The target was the ADF-H domain-containing protein from Allomyces macrogynus.

Target sequence: MVWNALMYTAIKPELVDQYRELGKPDSPAVAIVVHWTDAGTFESVPVTTLDESTLPHNGCAYIVTRGGKNGDVFLTWTPPVAYERTRAAYLEHAPQLSGWLECYTPKLSRHVASTAKEALMLLL

Starting minibinder: NPPASEKTLDEFKKRLEELLKSPFDPEAMKKLLDDVEKELSDEDIDRILDYSRELERELEGDEEFADNVRFLKNFQDALEDRRAARNQ

Predicted starting complex, target first:
């Protein structure tokens, strides 16, 4: 069998590992905060606190939770104070990340939020 | 589910091979995983996983194919997670 070398995608193995761990009942993390970088990658940090301090005040992020009241949630956080081009970029790149996570959990729901009240209502 | 025919298993194996030959396509991977989860017993899923591990071993250690190996590990992990959720 002849194989062609794949080109790497933007999704790092660390993000996949973190997402799988987030779904376990004994997970210390309560969410994953993900940033889109200028290098064209998704950089992720698992967090142990999910409140207003988790949401970037001046920028966008993806916030991922599992097993909450609304099931598994993929949130695109786009506060109005963030630069318009940054908000547009996060909205544009969201399906690449959410589509990959749906490979693991097909019931993942996708949302956009611009206020902390709205975001936390979806995530908690 | 009753045991799948060898032809059916070969078709799923070929679909996996096609994903390895193409640029990364999460929708195609999702569809393959959906179909495997829906149609195959736990035993037949093990046969697909075993084939995926065989492909991984064939490519393992070759830096040119590092992303292919990563894809195969992700496929295995996703399929195992879906099976675990199916079986509760």
């Amino acid at each position: 069998m002849v194989w062609n070398a794949l080109m790497y995608t933007a999704i790092k193995p660390e993000l996949v590992d973190q997402y799988r761990e987030l779904g376990k009942p004994d997970s210390p993390a309560v969410a994953i905060v993900v940033h889109w970088t200028d290098a064209g990658t998704f950089e992720s940090v698992p967090v142990t606190t999910l409140d207003e301090s988790t949401l970037p005040h001046n920028g966008c992020a993806y916030i991922v939770t599992r097993g909450g009241k609304n099931g598994d949630v993929f949130l695109t956080w786009t506060p109005p104070v963030a630069y318009e081009r940054t908000r547009a970029a996060y909205l544009e790149h969201a399906p690449q990340l959410s589509g990959w996570l749906e490979c693991y959990t097909p019931k993942l729901s996708r949302h956009v939020a611009s206020t902390a009240k709205e975001a936390l209502m979806l995530l908690l | 589910n009753p045991p799948a025919s060898e032809k059916t298993l070969d078709e799923f194996k070929k679909r996996l091979e096609e994903l390895l030959k193409s640029p990364f396509d999460p929708e195609a991977m999702k569809k393959l995983l959906d179909d495997v989860e829906k149609e195959l017993s736990d035993e037949d899923i093990d046969r697909i996983l075993d084939y995926s591990r065989e492909l991984e071993r064939e490519l393992e250690g070759d830096e040119e194919f590092a992303d292919n190996v990563r894809f195969l590990k992700n496929f295995q992990d996703a399929l195992e997670d879906r099976r675990a959720a199916r079986n509760q």

All structures and effects on binding described here were computed, not measured.

## Step 1

E58D + D81E was predicted to diminish binding, so the starting design remained the incumbent. The binder's Glu58, in helix 3, had only grazed target Met1 and Trp3, while Asp81, in helix 4, had formed a salt bridge with target Arg20. Both mutations kept the charge but changed its reach, which may have mattered. The variant could not be placed reliably on the target, leaving the cause open.

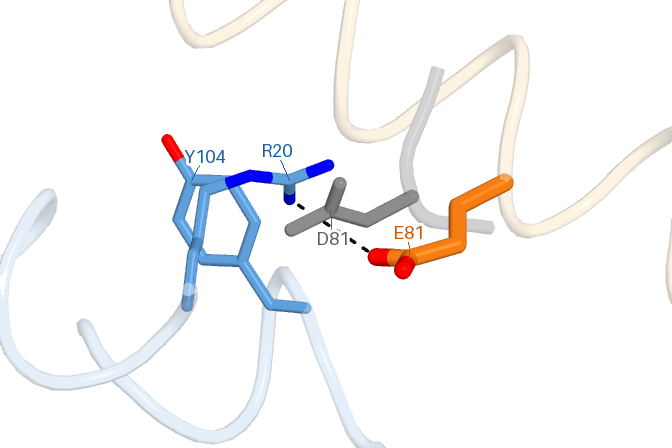
D81E near target Arg20 and Tyr104, with the old side chain in gray, the new one in orange and target residues in blue. Throughout, dashed lines are the polar contacts of just the one model drawn; some don't hold up in repeat predictions, and the text doesn't count them.

## Step 2

Predicted binding also diminished with L33Q + D67L, and the pair was dropped. The binder's Leu33, in helix 2, had rested against target Cys103. Asp67, in helix 4, had touched target Leu6, Met7 and Tyr8 and hydrogen-bonded to the Tyr8 backbone. No dependable complex emerged. Making a hydrophobic contact polar, or removing a side chain able to hydrogen-bond, could each have been responsible.

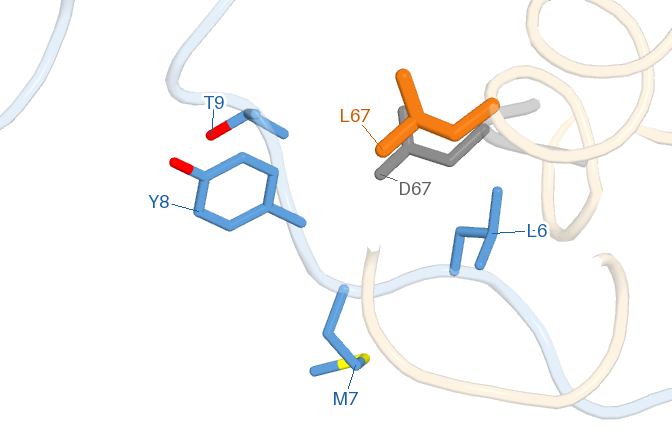
D67L beside target Leu6, Met7, Tyr8 and Thr9.

## Step 3

E17Q + D77P was predicted to diminish binding and was discarded. The binder's Glu17, in helix 1, had lain against target Met1 and Trp3. Asp77, in helix 4, had formed a salt bridge with target Arg20, though it also sat near the like-charged target Asp17. Proline cannot pair with arginine and tends to disrupt helices, making it a plausible culprit, but the variant's pose was too uncertain to check.

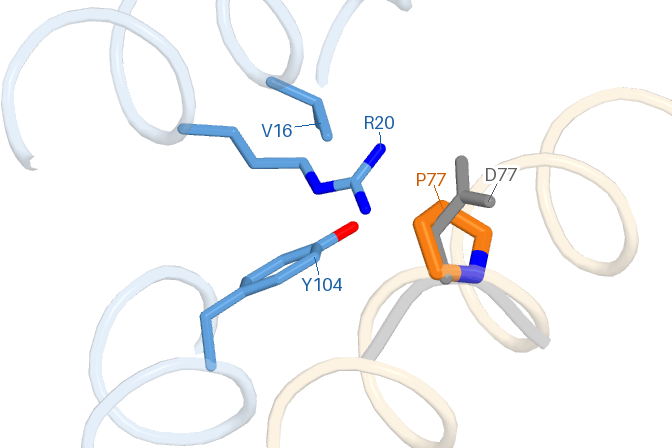
D77P with target Val16, Arg20 and Tyr104.

## Step 4

With R70K + A78D, modelled binding diminished and the incumbent stood. Both positions lay in binder helix 4, where Arg70 had met target Tyr8 and Pro13, and Ala78 had met target Tyr104. Lysine lacks arginine's flat guanidinium group, and aspartate may have been a poor neighbor for an aromatic ring. Neither idea could be confirmed without a trustworthy pose.

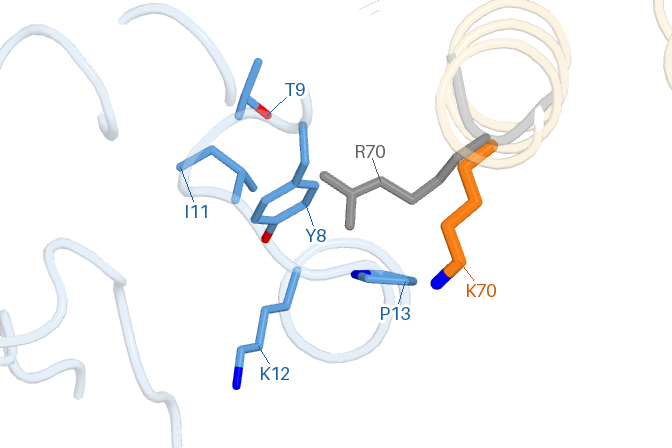
R70K, laid onto the earlier design's pose, near target Tyr8, Ile11, Lys12 and Pro13.

## Step 5

P26A + A66K was predicted to boost binding and became the incumbent. At binder position 26, in helix 2, alanine touched target Gly99 just as proline had. Position 66, in helix 4, made no consistent target contact before or after. The contacts therefore did not explain the gain, and neither mutation could be credited alone.

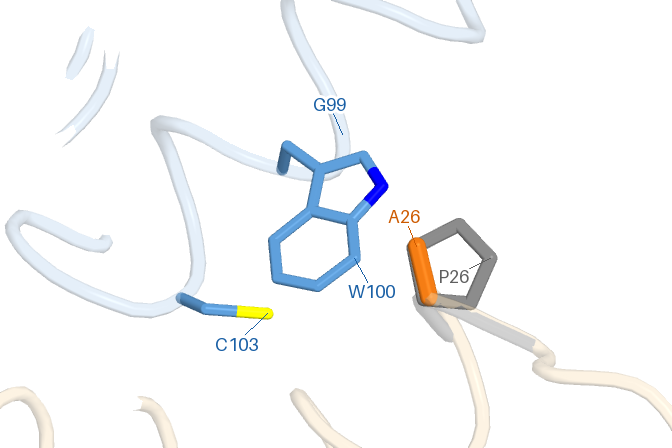
P26A beside target Gly99, Trp100 and Cys103.

## Step 6

A further predicted boost came from Y51H + N74I, and both mutations were kept. Binder position 51, in helix 3, had no lasting target contact with either side chain. In helix 4, Asn74 had touched target Trp100, whereas Ile74 lay against both Trp100 and Tyr104. The binder's Glu64 also picked up a contact with target Ala5. A hydrophobic side chain probably suited the two aromatic rings better than an amide, although N74I was not tested alone.

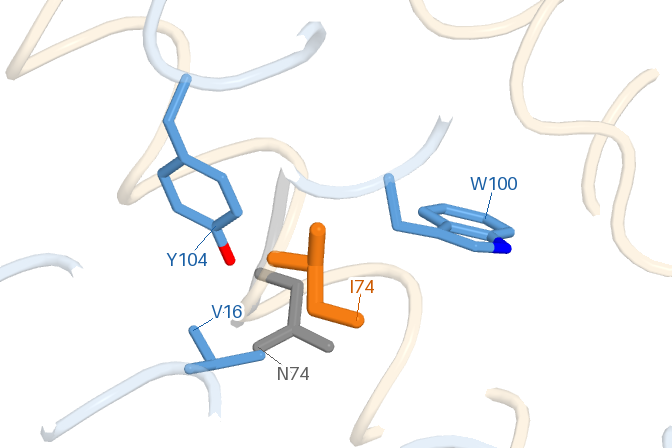
N74I among target Val16, Trp100 and Tyr104.

## Step 7

A26T + R70E was predicted to diminish binding and was not retained. The binder's Thr26 kept the contacts that Ala26 by then made with target Gly99 and Trp100. Arg70 had been touching target Tyr8, Lys12 and Pro13 and hydrogen-bonding to the Ile11 backbone, but Glu70 reached only Pro13. Elsewhere, the binder's Lys30 and Ala78 gained contact with target Cys103, while Glu64 lost target Ala5. The reduced footprint at position 70 was a likely, though unproven, cause.

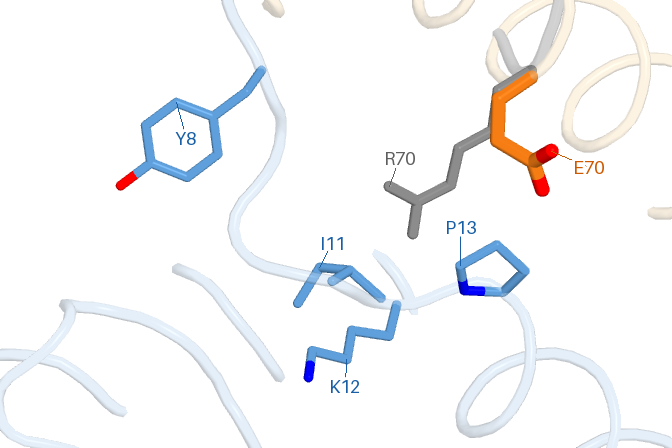
R70E near target Tyr8, Ile11, Lys12 and Pro13.

## Step 8

The single mutation F24V was predicted to boost binding greatly, giving a new incumbent. From the loop before binder helix 2, Phe24 had contacted target Tyr8 and Trp100, whereas Val24 contacted Leu6 and Trp100. The binder's Ala78 gained target Cys103, and Glu64 lost target Ala5. Here the gain belonged to one mutation. The smaller, still hydrophobic side chain may have let the binder settle more comfortably against the target.

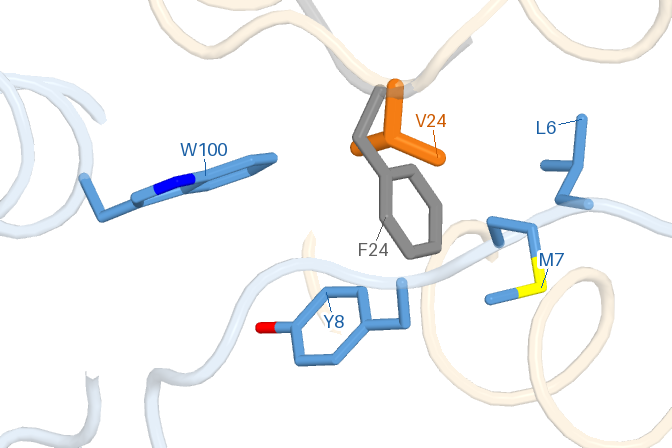
F24V with target Leu6, Met7, Tyr8 and Trp100.

## Step 9

Computed binding was boosted again by S52A + F71I, which was carried forward. Binder position 52, in helix 3, stayed without a regular target partner. In helix 4, Phe71 had rested on target Leu6, but Ile71 only brushed Leu6 and Trp100. The binder's Lys30 gained contact with target Cys103. Removing a bulky ring may have eased the fit, or alanine may have steadied helix 3; the contacts did not distinguish these possibilities.

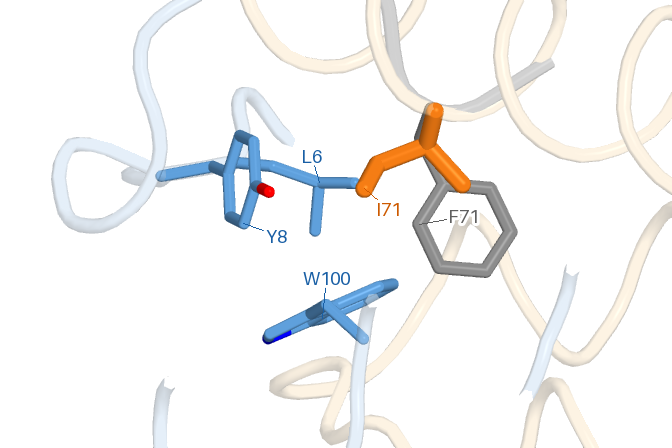
F71I near target Leu6, Tyr8 and Trp100.

## Step 10

L55M + E64S left predicted binding essentially unchanged, so the incumbent stayed. The binder's Leu55, in helix 3, had lain against target Trp3, and Glu64, in a loop, had skimmed target Ala5. Neither replacement held a steady target contact. These two contacts seemed dispensable, perhaps in part because other binder residues also covered Trp3.

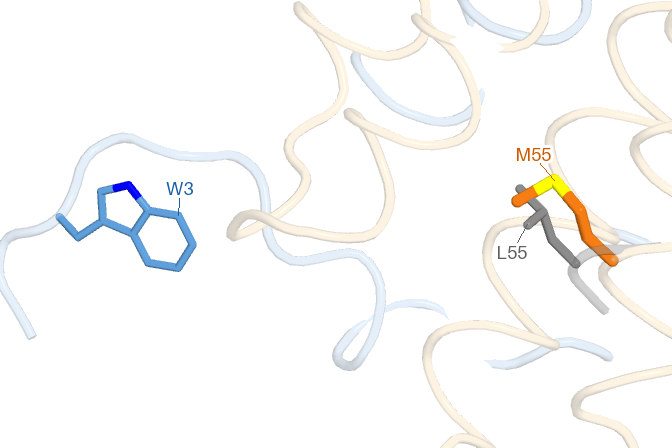
L55M beside target Trp3.

## Step 11

R70V + R82V was predicted to diminish binding sharply and was rejected. The binder's Arg70 had been resting on target Pro13. Arg82, also in helix 4, had hydrogen-bonded to the backbone of target Glu102 and Cys103 and touched Pro106. Valine has neither arginine's reach nor its side-chain hydrogen-bond donors. That could explain why no credible pose was found, though not which mutation mattered more.

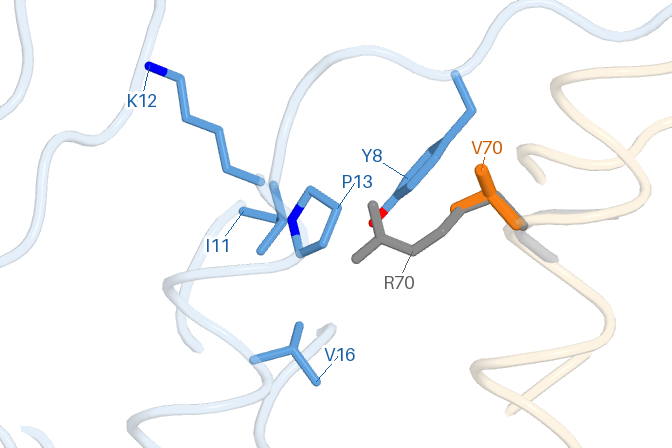
R70V, laid onto the earlier design's pose, near target Tyr8, Pro13 and Val16.

## Step 12

For R70T + D77A, predicted binding was much diminished, and neither mutation was kept. The binder's Thr70 still touched target Pro13, as arginine had. Ala77 contacted target Arg20 and Tyr104 but could not make Asp77's salt bridge. The binder's Glu80 paired with Arg20 instead, Ile74 gained target Val16, and Lys30 lost target Cys103. The substitute salt bridge did not rescue the design, suggesting that Asp77, Arg70 or both supplied something hard to replace.

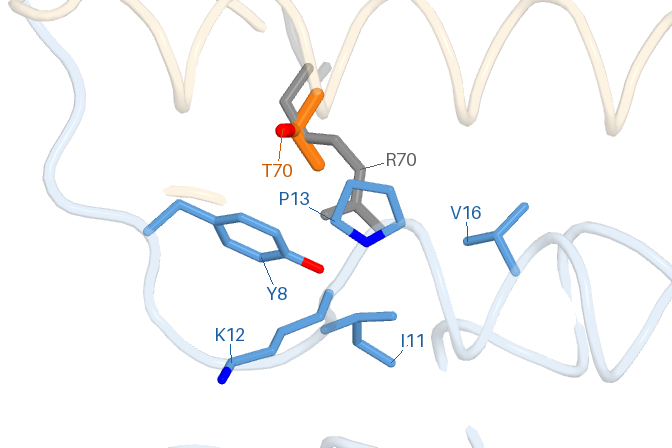
R70T with target Tyr8, Ile11, Lys12, Pro13 and Val16.

## Step 13

S22F + I71P was predicted to make little difference to binding, and the incumbent was retained. In a binder loop, Ser22 had grazed target Leu6, while Phe22 grazed Asn4. Pro71 gave up Ile71's faint contacts with target Leu6 and Trp100. Tolerance of even a helical proline suggested that position 71 contributed little directly, consistent with the earlier gain when its ring was removed.

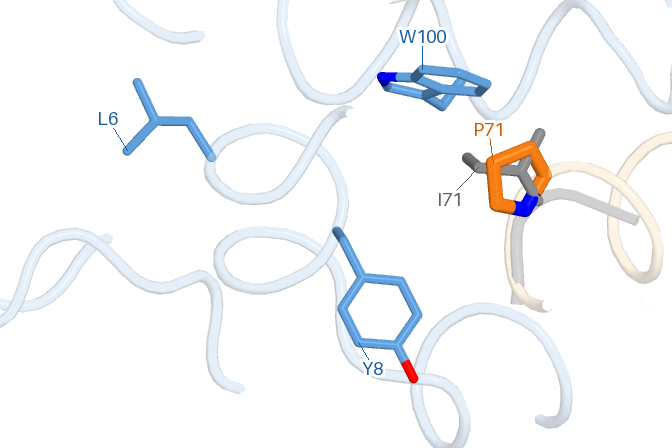
I71P near target Leu6, Tyr8 and Trp100.

## Step 14

Modelled binding diminished steeply with E17L + R82E, which was set aside. The binder's Glu17 had touched target Met1, and Arg82 had held the backbone of target Glu102 and Cys103 alongside Pro106. No reliable complex was obtained. Like valine, glutamate cannot donate side-chain hydrogen bonds to backbone carbonyls, and target Glu102 might also have repelled it. A cost from E17L could not be excluded.

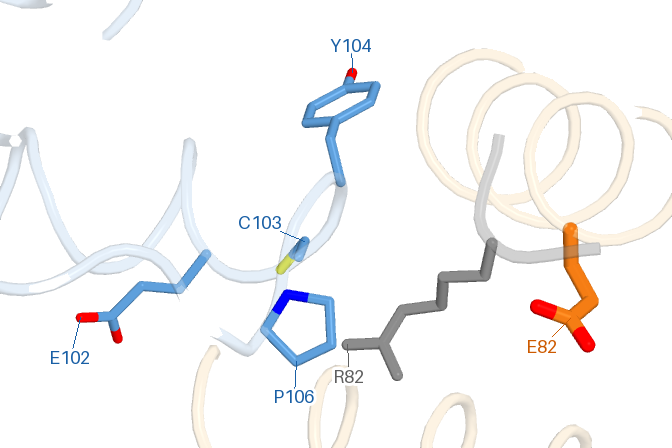
R82E, laid onto the earlier design's pose, beside target Glu102, Cys103, Tyr104 and Pro106.

## Step 15

K30W + R70K was predicted to diminish binding severely, leaving the incumbent in place. The binder's Lys30, in helix 2, had touched target Glu102 and Cys103 and formed a salt bridge with Glu102, while Arg70 had met target Pro13. The variant had no convincing pose. Tryptophan may have been too bulky, but R70K had also appeared in the loss at step 4.

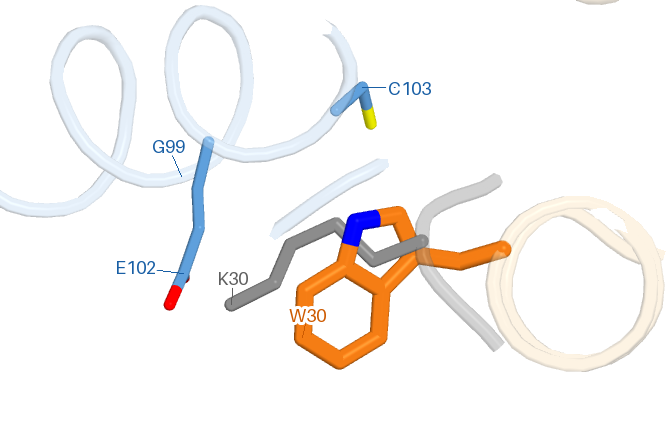
K30W near target Gly99, Glu102 and Cys103.

## Step 16

K30R alone had no appreciable effect on predicted binding and was not adopted. The binder's Arg30 only brushed target Glu102 and Cys103, without lysine's salt bridge. That bridge therefore appeared nonessential, at least while a positive charge remained nearby.

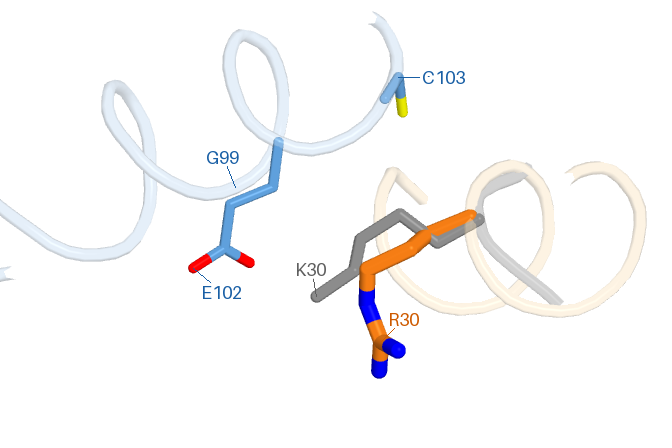
K30R beside target Gly99, Glu102 and Cys103.

## The final design

The best design overall came from step 9 and carried F24V + P26A + Y51H + S52A + A66K + F71I + N74I. Its interface was modelled with confidence, and it was predicted to bind far better than the starting design.

Final sequence: NPPASEKTLDEFKKRLEELLKSPVDAEAMKKLLDDVEKELSDEDIDRILDHARELERELEGDEEFKDNVRILKIFQDALEDRRAARNQ

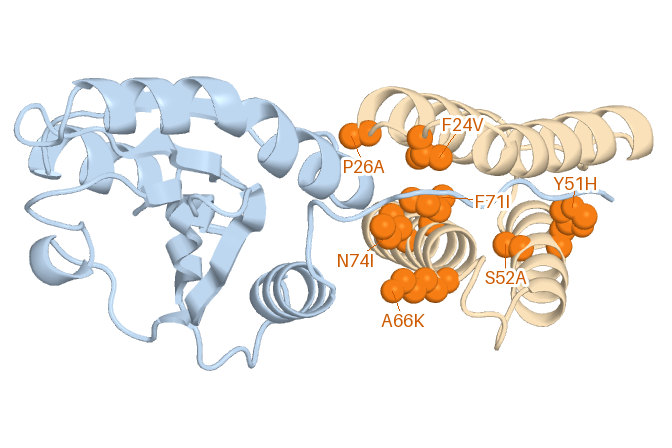
The final complex, with the target in pale blue, the binder in pale orange and side chains that differ from the start as orange spheres.

## What the predictions favored

The predictions favored compact hydrophobic side chains around target Trp100, Cys103 and Tyr104. Valine at binder position 24 had the clearest support, with Ala26, Met29, Leu33, Ile74 and Ala78 completing the patch. Near the target's N-terminus, the binder's Leu20, Leu59 and Phe65 covered Trp3 and Asn68 hydrogen-bonded to the backbone of Asn4 and Leu6, though none of these four was varied.

They also favored keeping the charged residues of binder helix 4: Asp67 at target Leu6, Arg70 at Pro13, Asp77 and Asp81 paired with Arg20, and Arg82 bonded to the backbone of Glu102 and Cys103. Every variant that replaced one of these was predicted to bind less well, although each carried a second mutation. Binder position 30 accepted lysine or arginine, and positions 22, 55, 64 and 71 tolerated change. On this evidence, the things to avoid were replacing those helix 4 charges, placing bulky rings at binder position 24 and perhaps 30 and 71, and putting polar side chains at 33 or 78.